The binder covered a mostly helical surface of a PABC domain-containing protein from Amycolatopsis, where leucine, valine and proline side chains lie among polar and charged ones, near a partly acidic loop. All structures and binding outcomes here were computed, and none was checked by experiment.

Target sequence: MIARMPDDRENVSAAALAELTPEQRKARLGLALLPLVQKHQPILAVHVTKRLLELDDDEVLALLENDSRLERKIDEATTELAHRQVERDAALRPEATGP

Starting binder: PSPLERRIQVIEKKREIYRLLRKLKRLLKAKPESETVTDMKAFHVSFKRAVAIDNEEDDLDFMILLAKHDIEEMENL

In silico complex, binder last:
Amino acid sequence: MIARMPDDRENVSAAALAELTPEQRKARLGLALLPLVQKHQPILAVHVTKRLLELDDDEVLALLENDSRLERKIDEATTELAHRQVERDAALRPEATGP
Amino acid sequence: PSPLERRIQVIEKKREIYRLLRKLKRLLKAKPESETVTDMKAFHVSFKRAVAIDNEEDDLDFMILLAKHDIEEMENL
């Protein structure tokens, strides 16, 4: 962390993130989010975490500090992913007639 | 890509993740006990569970990225 930037993952700070590339920041935030998301949505944890990382870093940090807000965002992302899956399956049907 | 190629990619990606998790386990065993090590053991458990149930290539790519980043952090610890 850098080791561990703070003493645990929920203490990721904006100052520590500022020294990282955007990809490194996304990875660090994802490592902090994944266990928290898994508590609320164990099946879709990776999908939801990826969706939440599309938010600004400041918003993600706020989610890490507020479990109720995080839970609401997880529910929103879960619903949105369900809609995308239905649309994707519908788009694939015409081409799925063979084998 | 073909259905066969996709299946091969999933298999190879899971194999890579399990290799990375084994390396993480060795790194964790070599470190003295601390809150960092405790947190990483919990992460390792969560990660193994996620790998076992997820077959989407994009998700597996994300898991590879996280595992590699975590190993890099542990090696710098």
């Amino acid at each position: 962390m850098i080791a561990r930037m703070p003493d645990d993952r929920e203490n990721v700070s904006a100052a520590a993130l500022a020294e990282l590339t955007p990809e490194q920041r996304k990875a660090r935030l994802g490592l902090a989010l994944l266990p928290l998301v898994q508590k609320h949505q164990p099946i879709l944890a990776v999908h939801v975490t990826k969706r939440l990382l599309e938010l600004d870093d400041d918003e993600v940090l706020a989610l890490l500090e507020n479990d109720s807000r995080l839970e609401r965002k997880i529910d929103e992302a879960t619903t949105e992913l369900a809609h995308r899956q239905v649309e994707r399956d519908a788009a694939l049907r015409p081409e799925a007639t063979g084998p | 890509p073909s259905p066969l190629e996709r299946r091969i990619q999933v298999i190879e990606k899971k194999r890579e993740i399990y290799r990375l998790l084994r390396k993480l386990k060795r790194l964790l065993k070599a470190k003295p006990e601390s809150e960092t090590v405790t947190d990483m053991k919990a992460f390792h458990v969560s990660f193994k569970r996620a790998v076992a149930i997820d077959n989407e290539e994009d998700d597996l790519d994300f898991m590879i990225l996280l595992a590699k980043h975590d190993i890099e952090e542990m090696e710098n610890l």

Each design was made from the best design so far and compared with it. Swap positions always refer to the binder.

## Design 1: positions 50 and 58

The modeled swaps were A to F at position 50, in helix 2, and D to I at position 58, in helix 3, and they appeared to impair binding. Neither this binder nor the start could be placed reliably on the target, so contacts offered no explanation. The start was retained.

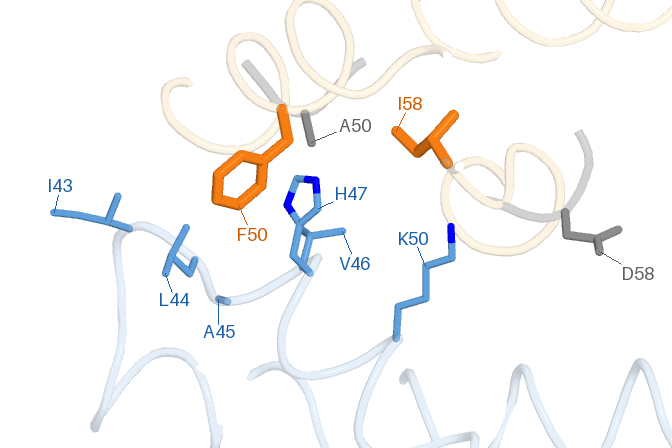
A to F at 50 and D to I at 58 near target V46, H47 and K50, with the old binder overlaid on the new pose (old side chains gray, new orange, target blue). These views use one predicted model apiece and draw its polar contacts as dashes; some don't hold up in repeat predictions, and the text doesn't count them.

## Design 2: position 39

With D to R at position 39, in helix 2, binding was predicted to improve. The binder now had a credible pose, although R39 made no consistent target contact. Reversing the charge may have suited the target's nearby acidic loop. The swap was carried forward.

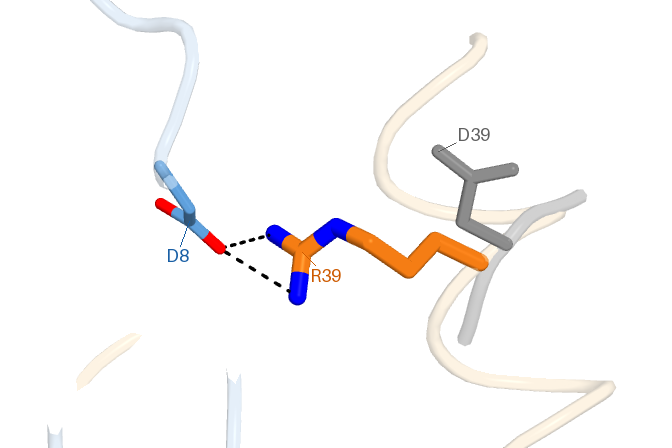
D to R at 39 near target D8, with the old binder overlaid on the new pose.

## Design 3: position 50

For A to Q at position 50, predicted binding was flat. Alanine had rested on target V46; glutamine also reached target Q38 and hydrogen-bonded to the backbone of target P42. But the pose shifted and other contacts disappeared, including a salt bridge from binder E56 to target R88, perhaps cancelling the gain. Alanine stayed.

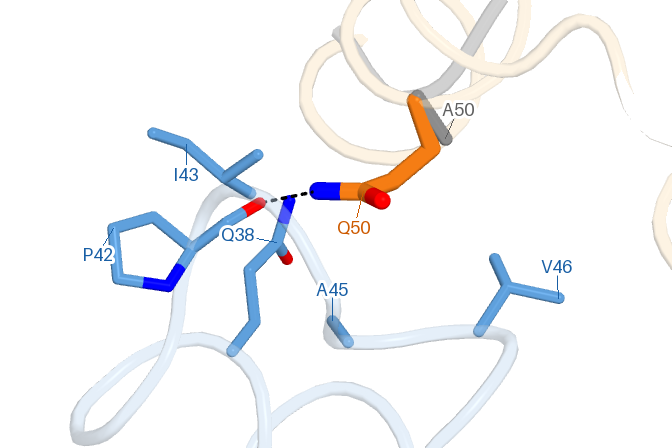
A to Q at 50 near target Q38, P42 and V46, with the old binder overlaid on the new pose.

## Design 4: position 47

Modeling F to I at position 47, in helix 2, suggested greatly enhanced binding. The ring had pressed against target L34 and V46, whereas isoleucine met only V46, and binder L66 now lay against target G30. Removing bulk plausibly let helix 3 seat better. This became the best design so far.

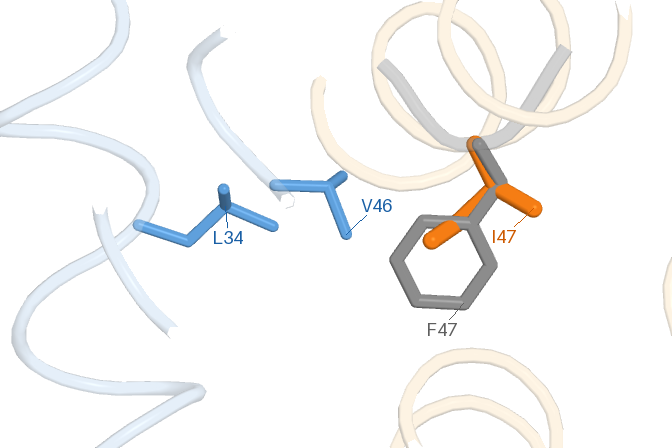
F to I at 47 beside target L34 and V46.

## Design 5: position 43

Introducing F to V at position 43, one turn earlier, improved predicted binding. Valine kept the ring's contacts with target L31 and L34 and added P35. Binder R39 and A42 also reached that proline, and the A42 backbone hydrogen-bonded to target Q38. Here too, a smaller hydrophobic side chain seemed to let its neighbors approach. Valine was kept.

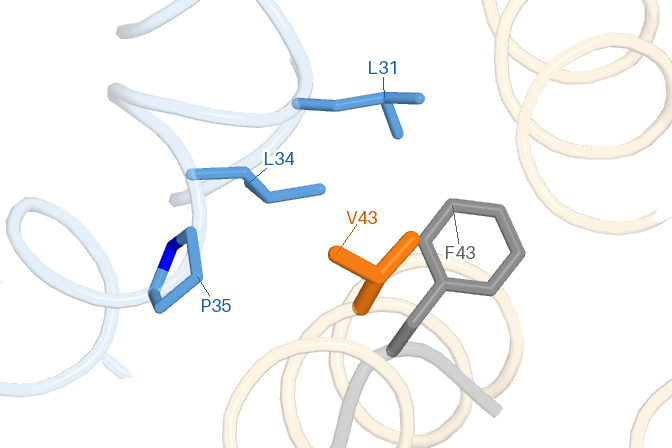
F to V at 43 beside target L31, L34 and P35.

## Design 6: position 65

The prediction for L to F at position 65, in helix 3, was essentially unchanged binding. Both side chains lay against target E23, K26 and A27, so the ring found no new partner, and binder F62 lost touch with target K26. Leucine remained.

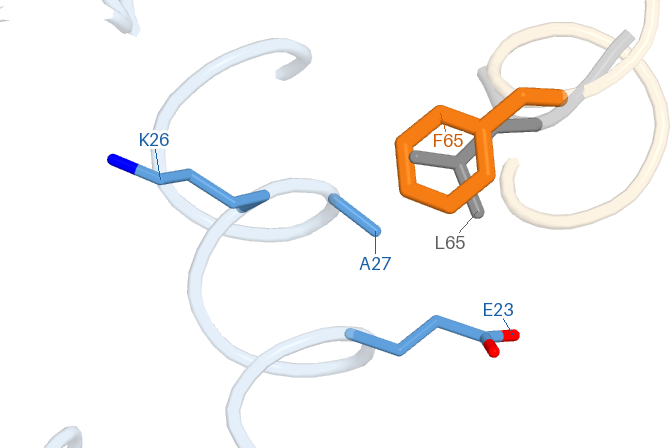
L to F at 65 beside target E23, K26 and A27.

## Design 7: positions 54 and 70

D to S at position 54 and D to A at position 70 were modeled together and appeared to enhance binding. In the binder's loop, D54 had lacked a stable partner, while serine hydrogen-bonded to target H47, replacing a bond from binder N55. In helix 3, D70 had sat against target L31, which alanine only grazed. Binder R39 gained contact with target E10, and the backbone bond to target Q38 was lost.

Taking a carboxylate off a leucine could spare the cost of stripping water from a charge, but neither swap was tried alone. Both were carried forward.

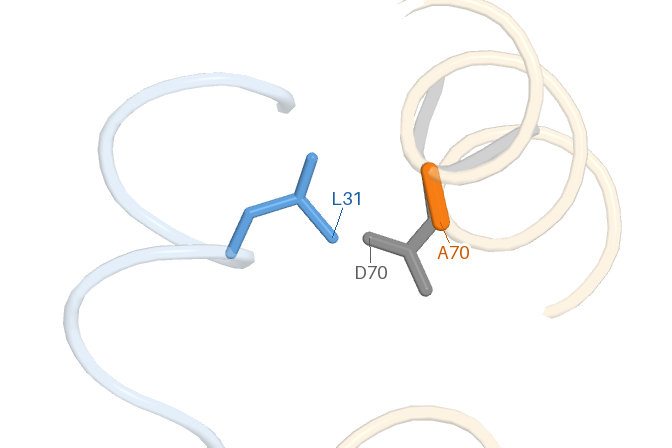
D to A at 70 beside target L31.

## Design 8: position 47

With I to V at position 47, binding was expected to stay about the same. Either side chain merely brushed target V46. Binder L66 gained contact with that valine, while binder V43 lost target P35. The extra carbon of isoleucine seemed to matter little, and I47 was retained.

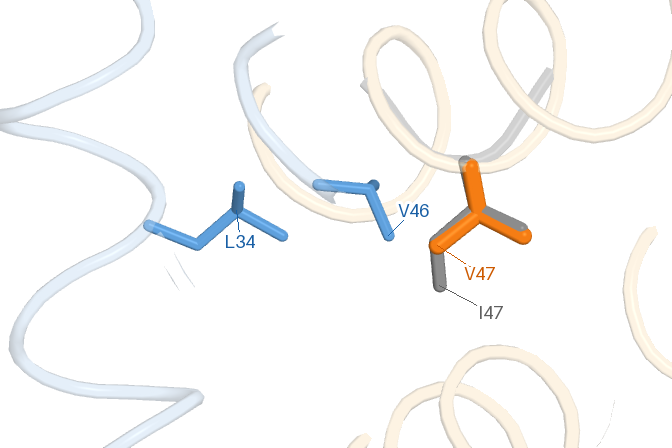
I to V at 47 near target L34 and V46.

## Design 9: position 42

For A to F at position 42, in helix 2, computed binding held level. Alanine had touched target P35, and the ring extended to Q38 as well. There was apparently room for bulk here but no reward for it, so alanine stayed.

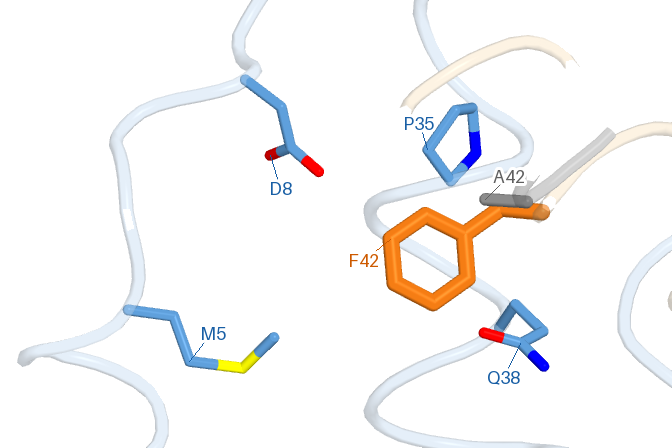
A to F at 42 near target M5, D8, P35 and Q38.

## Design 10: positions 58 and 62

In the model, D to W at position 58 with F to E at position 62, both in helix 3, impaired binding severely. Binder D58 had formed a salt bridge with target K50, which tryptophan scarcely reached. Binder F62 had spanned target K26, V46, T49, K50 and L53, and glutamate kept only K50. Binder M63 and L65 lost contacts too.

A charge is a poor substitute for a ring among aliphatic side chains, although the broken salt bridge may also have contributed. Neither swap was kept.

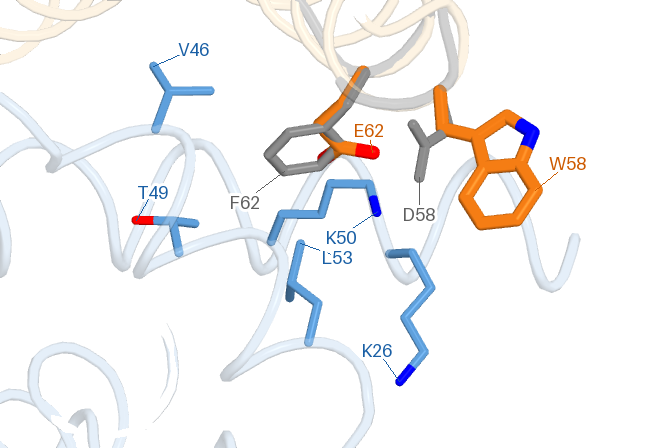
D to W at 58 and F to E at 62 near target K26, V46, T49, K50 and L53.

## Design 11: position 59

Introducing D to A at position 59, in helix 3, left predicted binding much as it was. Aspartate had contacted target H47 and formed a salt bridge with target K50; alanine hardly reached either. That bridge looked dispensable, possibly because binder D58 paired with the same lysine. Aspartate remained.

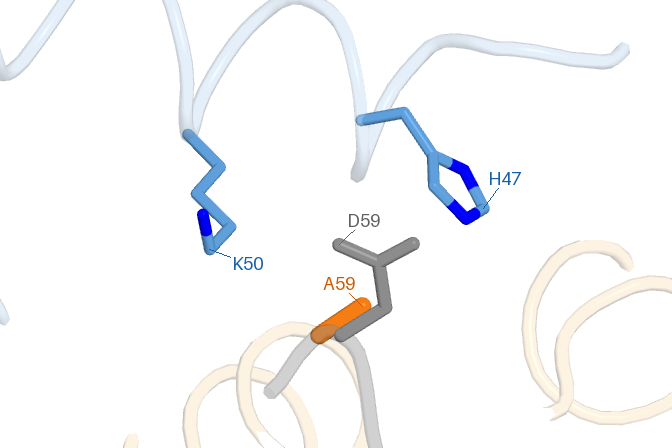
D to A at 59 beside target H47 and K50.

## Design 12: positions 62 and 66

For F to Q at position 62 with L to W at position 66, predicted binding was down. Of the phenylalanine's partners, glutamine retained only target K50. Binder L66 had covered target G30 and L31, and tryptophan spread further to L34, V46, T49, K50 and L53, while binder L65 lost target E23 and K26.

The new ring thus took over much of the vacated surface, but perhaps fitted it less well. The two effects could not be separated, and the pair was dropped.

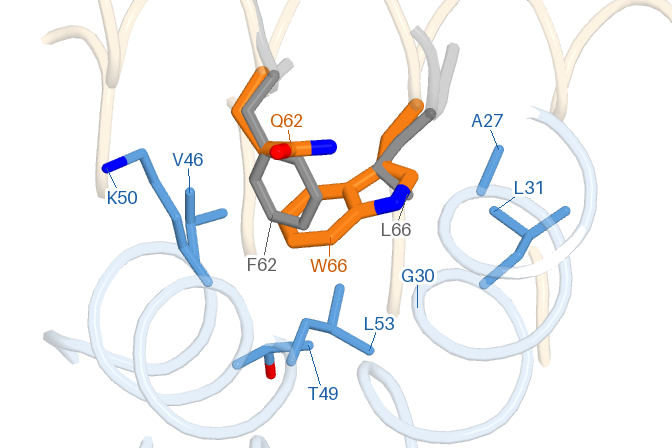
F to Q at 62 and L to W at 66 near target G30, L31, V46, K50 and L53.

## Design 13: position 26

R to K at position 26, in helix 1, appeared to leave modeled binding unaffected. The swap preserved the charge, and neither residue engaged the target consistently. Binder R39 lost packing against target D8 and E10, while binder E73 no longer sat near the like charge of E10. Arginine stayed.

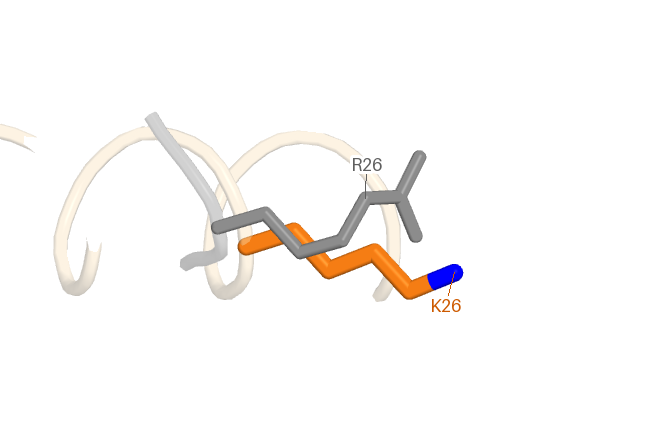
R to K at 26, with no target residue near enough to draw.

## Design 14: position 43

With V to L at position 43, binding was predicted to change little. Leucine held target L31 and L34 but gave up P35, and the backbone of binder A42 regained its hydrogen bond to target Q38. A somewhat larger aliphatic residue seemed acceptable, though valine was retained.

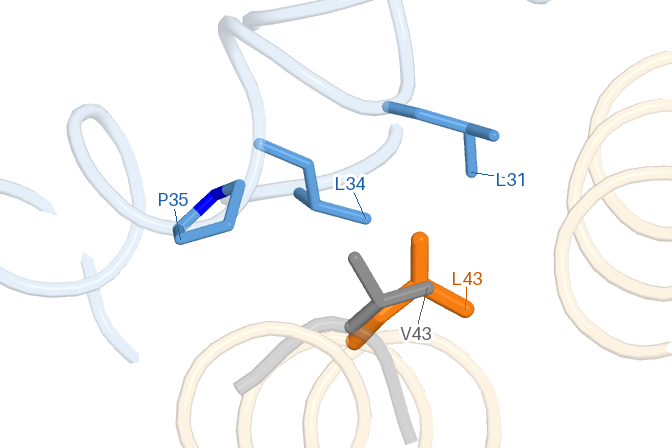
V to L at 43 beside target L31, L34 and P35.

## Design 15: positions 49 and 59

For R to V at position 49, in helix 2, with D to Q at position 59, the computed call on binding was flat. Arginine had leaned on target P42 and hydrogen-bonded to its backbone; valine met target I43 instead. Glutamine kept the aspartate's contact with target H47 but not its bridge to K50. Neither polar interaction looked essential, and the best design so far stood.

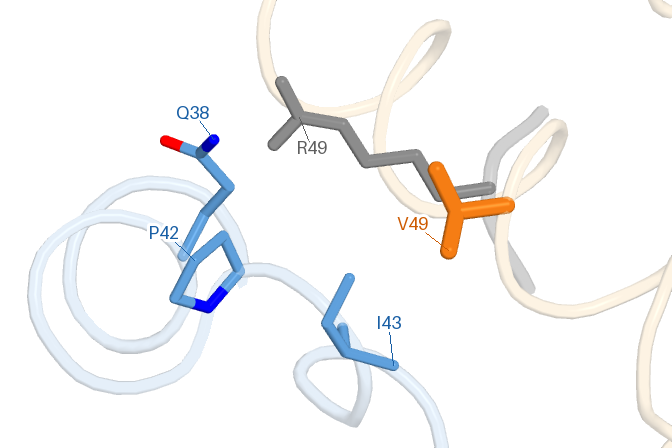
R to V at 49 near target Q38, P42 and I43.

## Design 16: positions 39 and 43

Modeling R to Y at position 39 with V to Y at position 43 suggested much weaker binding. Arginine had contacted target D8, E10 and P35, forming a salt bridge with E10; tyrosine lay on target M5, P6 and P35. Binder Y43 kept the valine's partners and added a hydrogen bond to the backbone of target L31.

Lost charge pairing, renewed aromatic bulk at 43, or both could have been responsible. Both swaps were discarded.

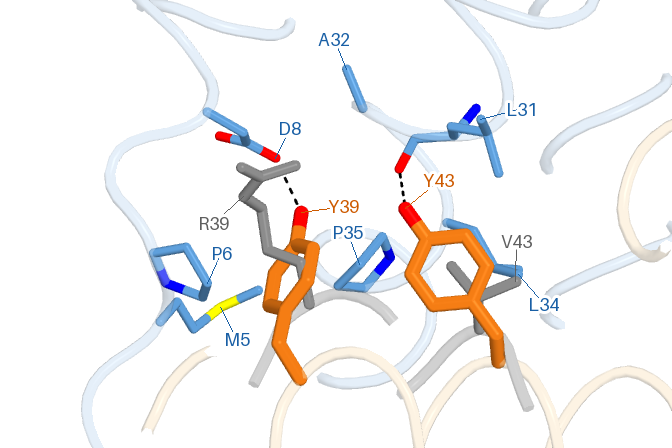
R to Y at 39 and V to Y at 43 near target M5, P6, D8, L31, L34 and P35.

## Design 17: position 47

Introducing I to W at position 47 weakened predicted binding. Where isoleucine had skimmed target V46, tryptophan bore on both L34 and V46, as phenylalanine once had. Some neighboring contacts formed, but binder A42 lost target P35 and binder V43 lost target L31. Both aromatics fared worse than the compact residues, suggesting limited space. Isoleucine stayed.

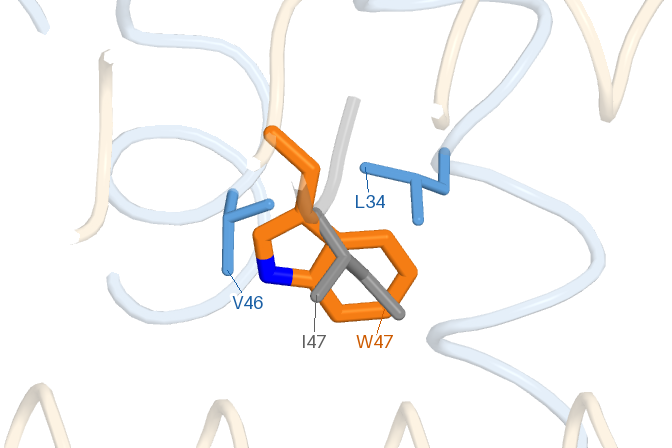
I to W at 47 beside target L34 and V46.

## Design 18: position 35

For E to L at position 35, in helix 2, predicted binding was about level. Glutamate had only grazed target D7, whereas leucine rested on target D8, and binder R39 gained hydrogen bonds to the backbone of target D8 and R9. The contacts did not explain why these additions brought no benefit. The swap was not kept.

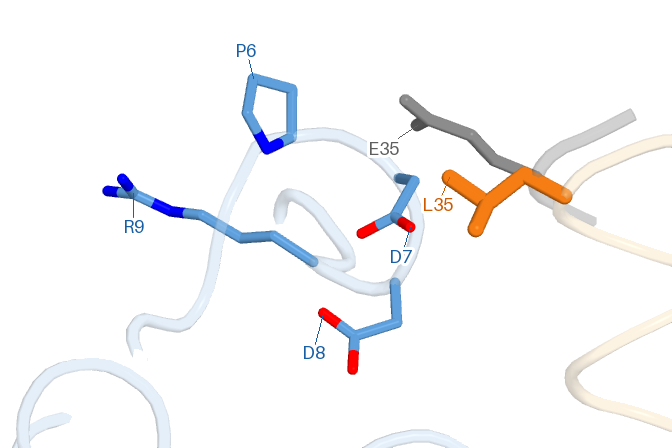
E to L at 35 near target P6, D7, D8 and R9.

## The overall best and the target's preferences

Design 7 was the best overall, carrying R39, V43, I47, S54 and A70. Its interface was confidently modeled, and its predicted binding was far better than that of the start.

Final binder: PSPLERRIQVIEKKREIYRLLRKLKRLLKAKPESETVTRMKAVHVSIKRAVAISNEEDDLDFMILLAKHAIEEMENL

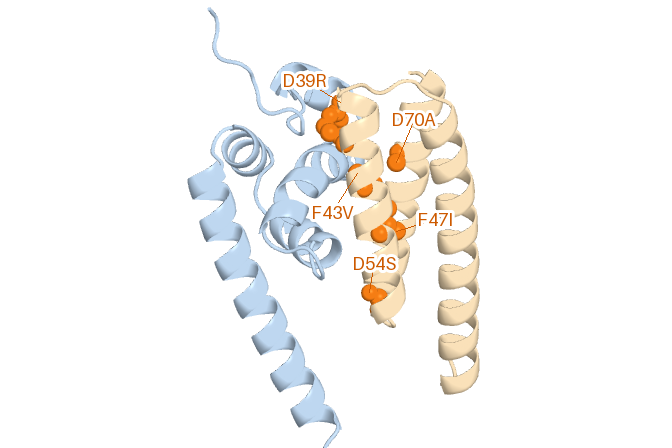
The final complex, with the target pale blue, the binder pale orange and side chains that differ from the start as orange spheres.

The predictions favored an interface built on binder helices 2 and 3, with aliphatic residues facing target L31, L34 and V46: valine or leucine at 43, and isoleucine or valine at 47. They favored arginine at 39 beside the acidic loop and, as a pair, serine at 54 near target H47 and alanine at 70 near target L31. Binder F62, D58 and L66 seemed worth preserving for their hydrophobic packing or charge pairing, although they were changed only in double swaps. Positions 26, 35, 42, 49, 59 and 65 tolerated the alternatives tried.

The predictions argued against aromatic bulk at 43 or 47, aspartate at 39 and, less certainly, polar replacements at 62. On this surface, side chains sized to fit appeared to count for more than added contacts.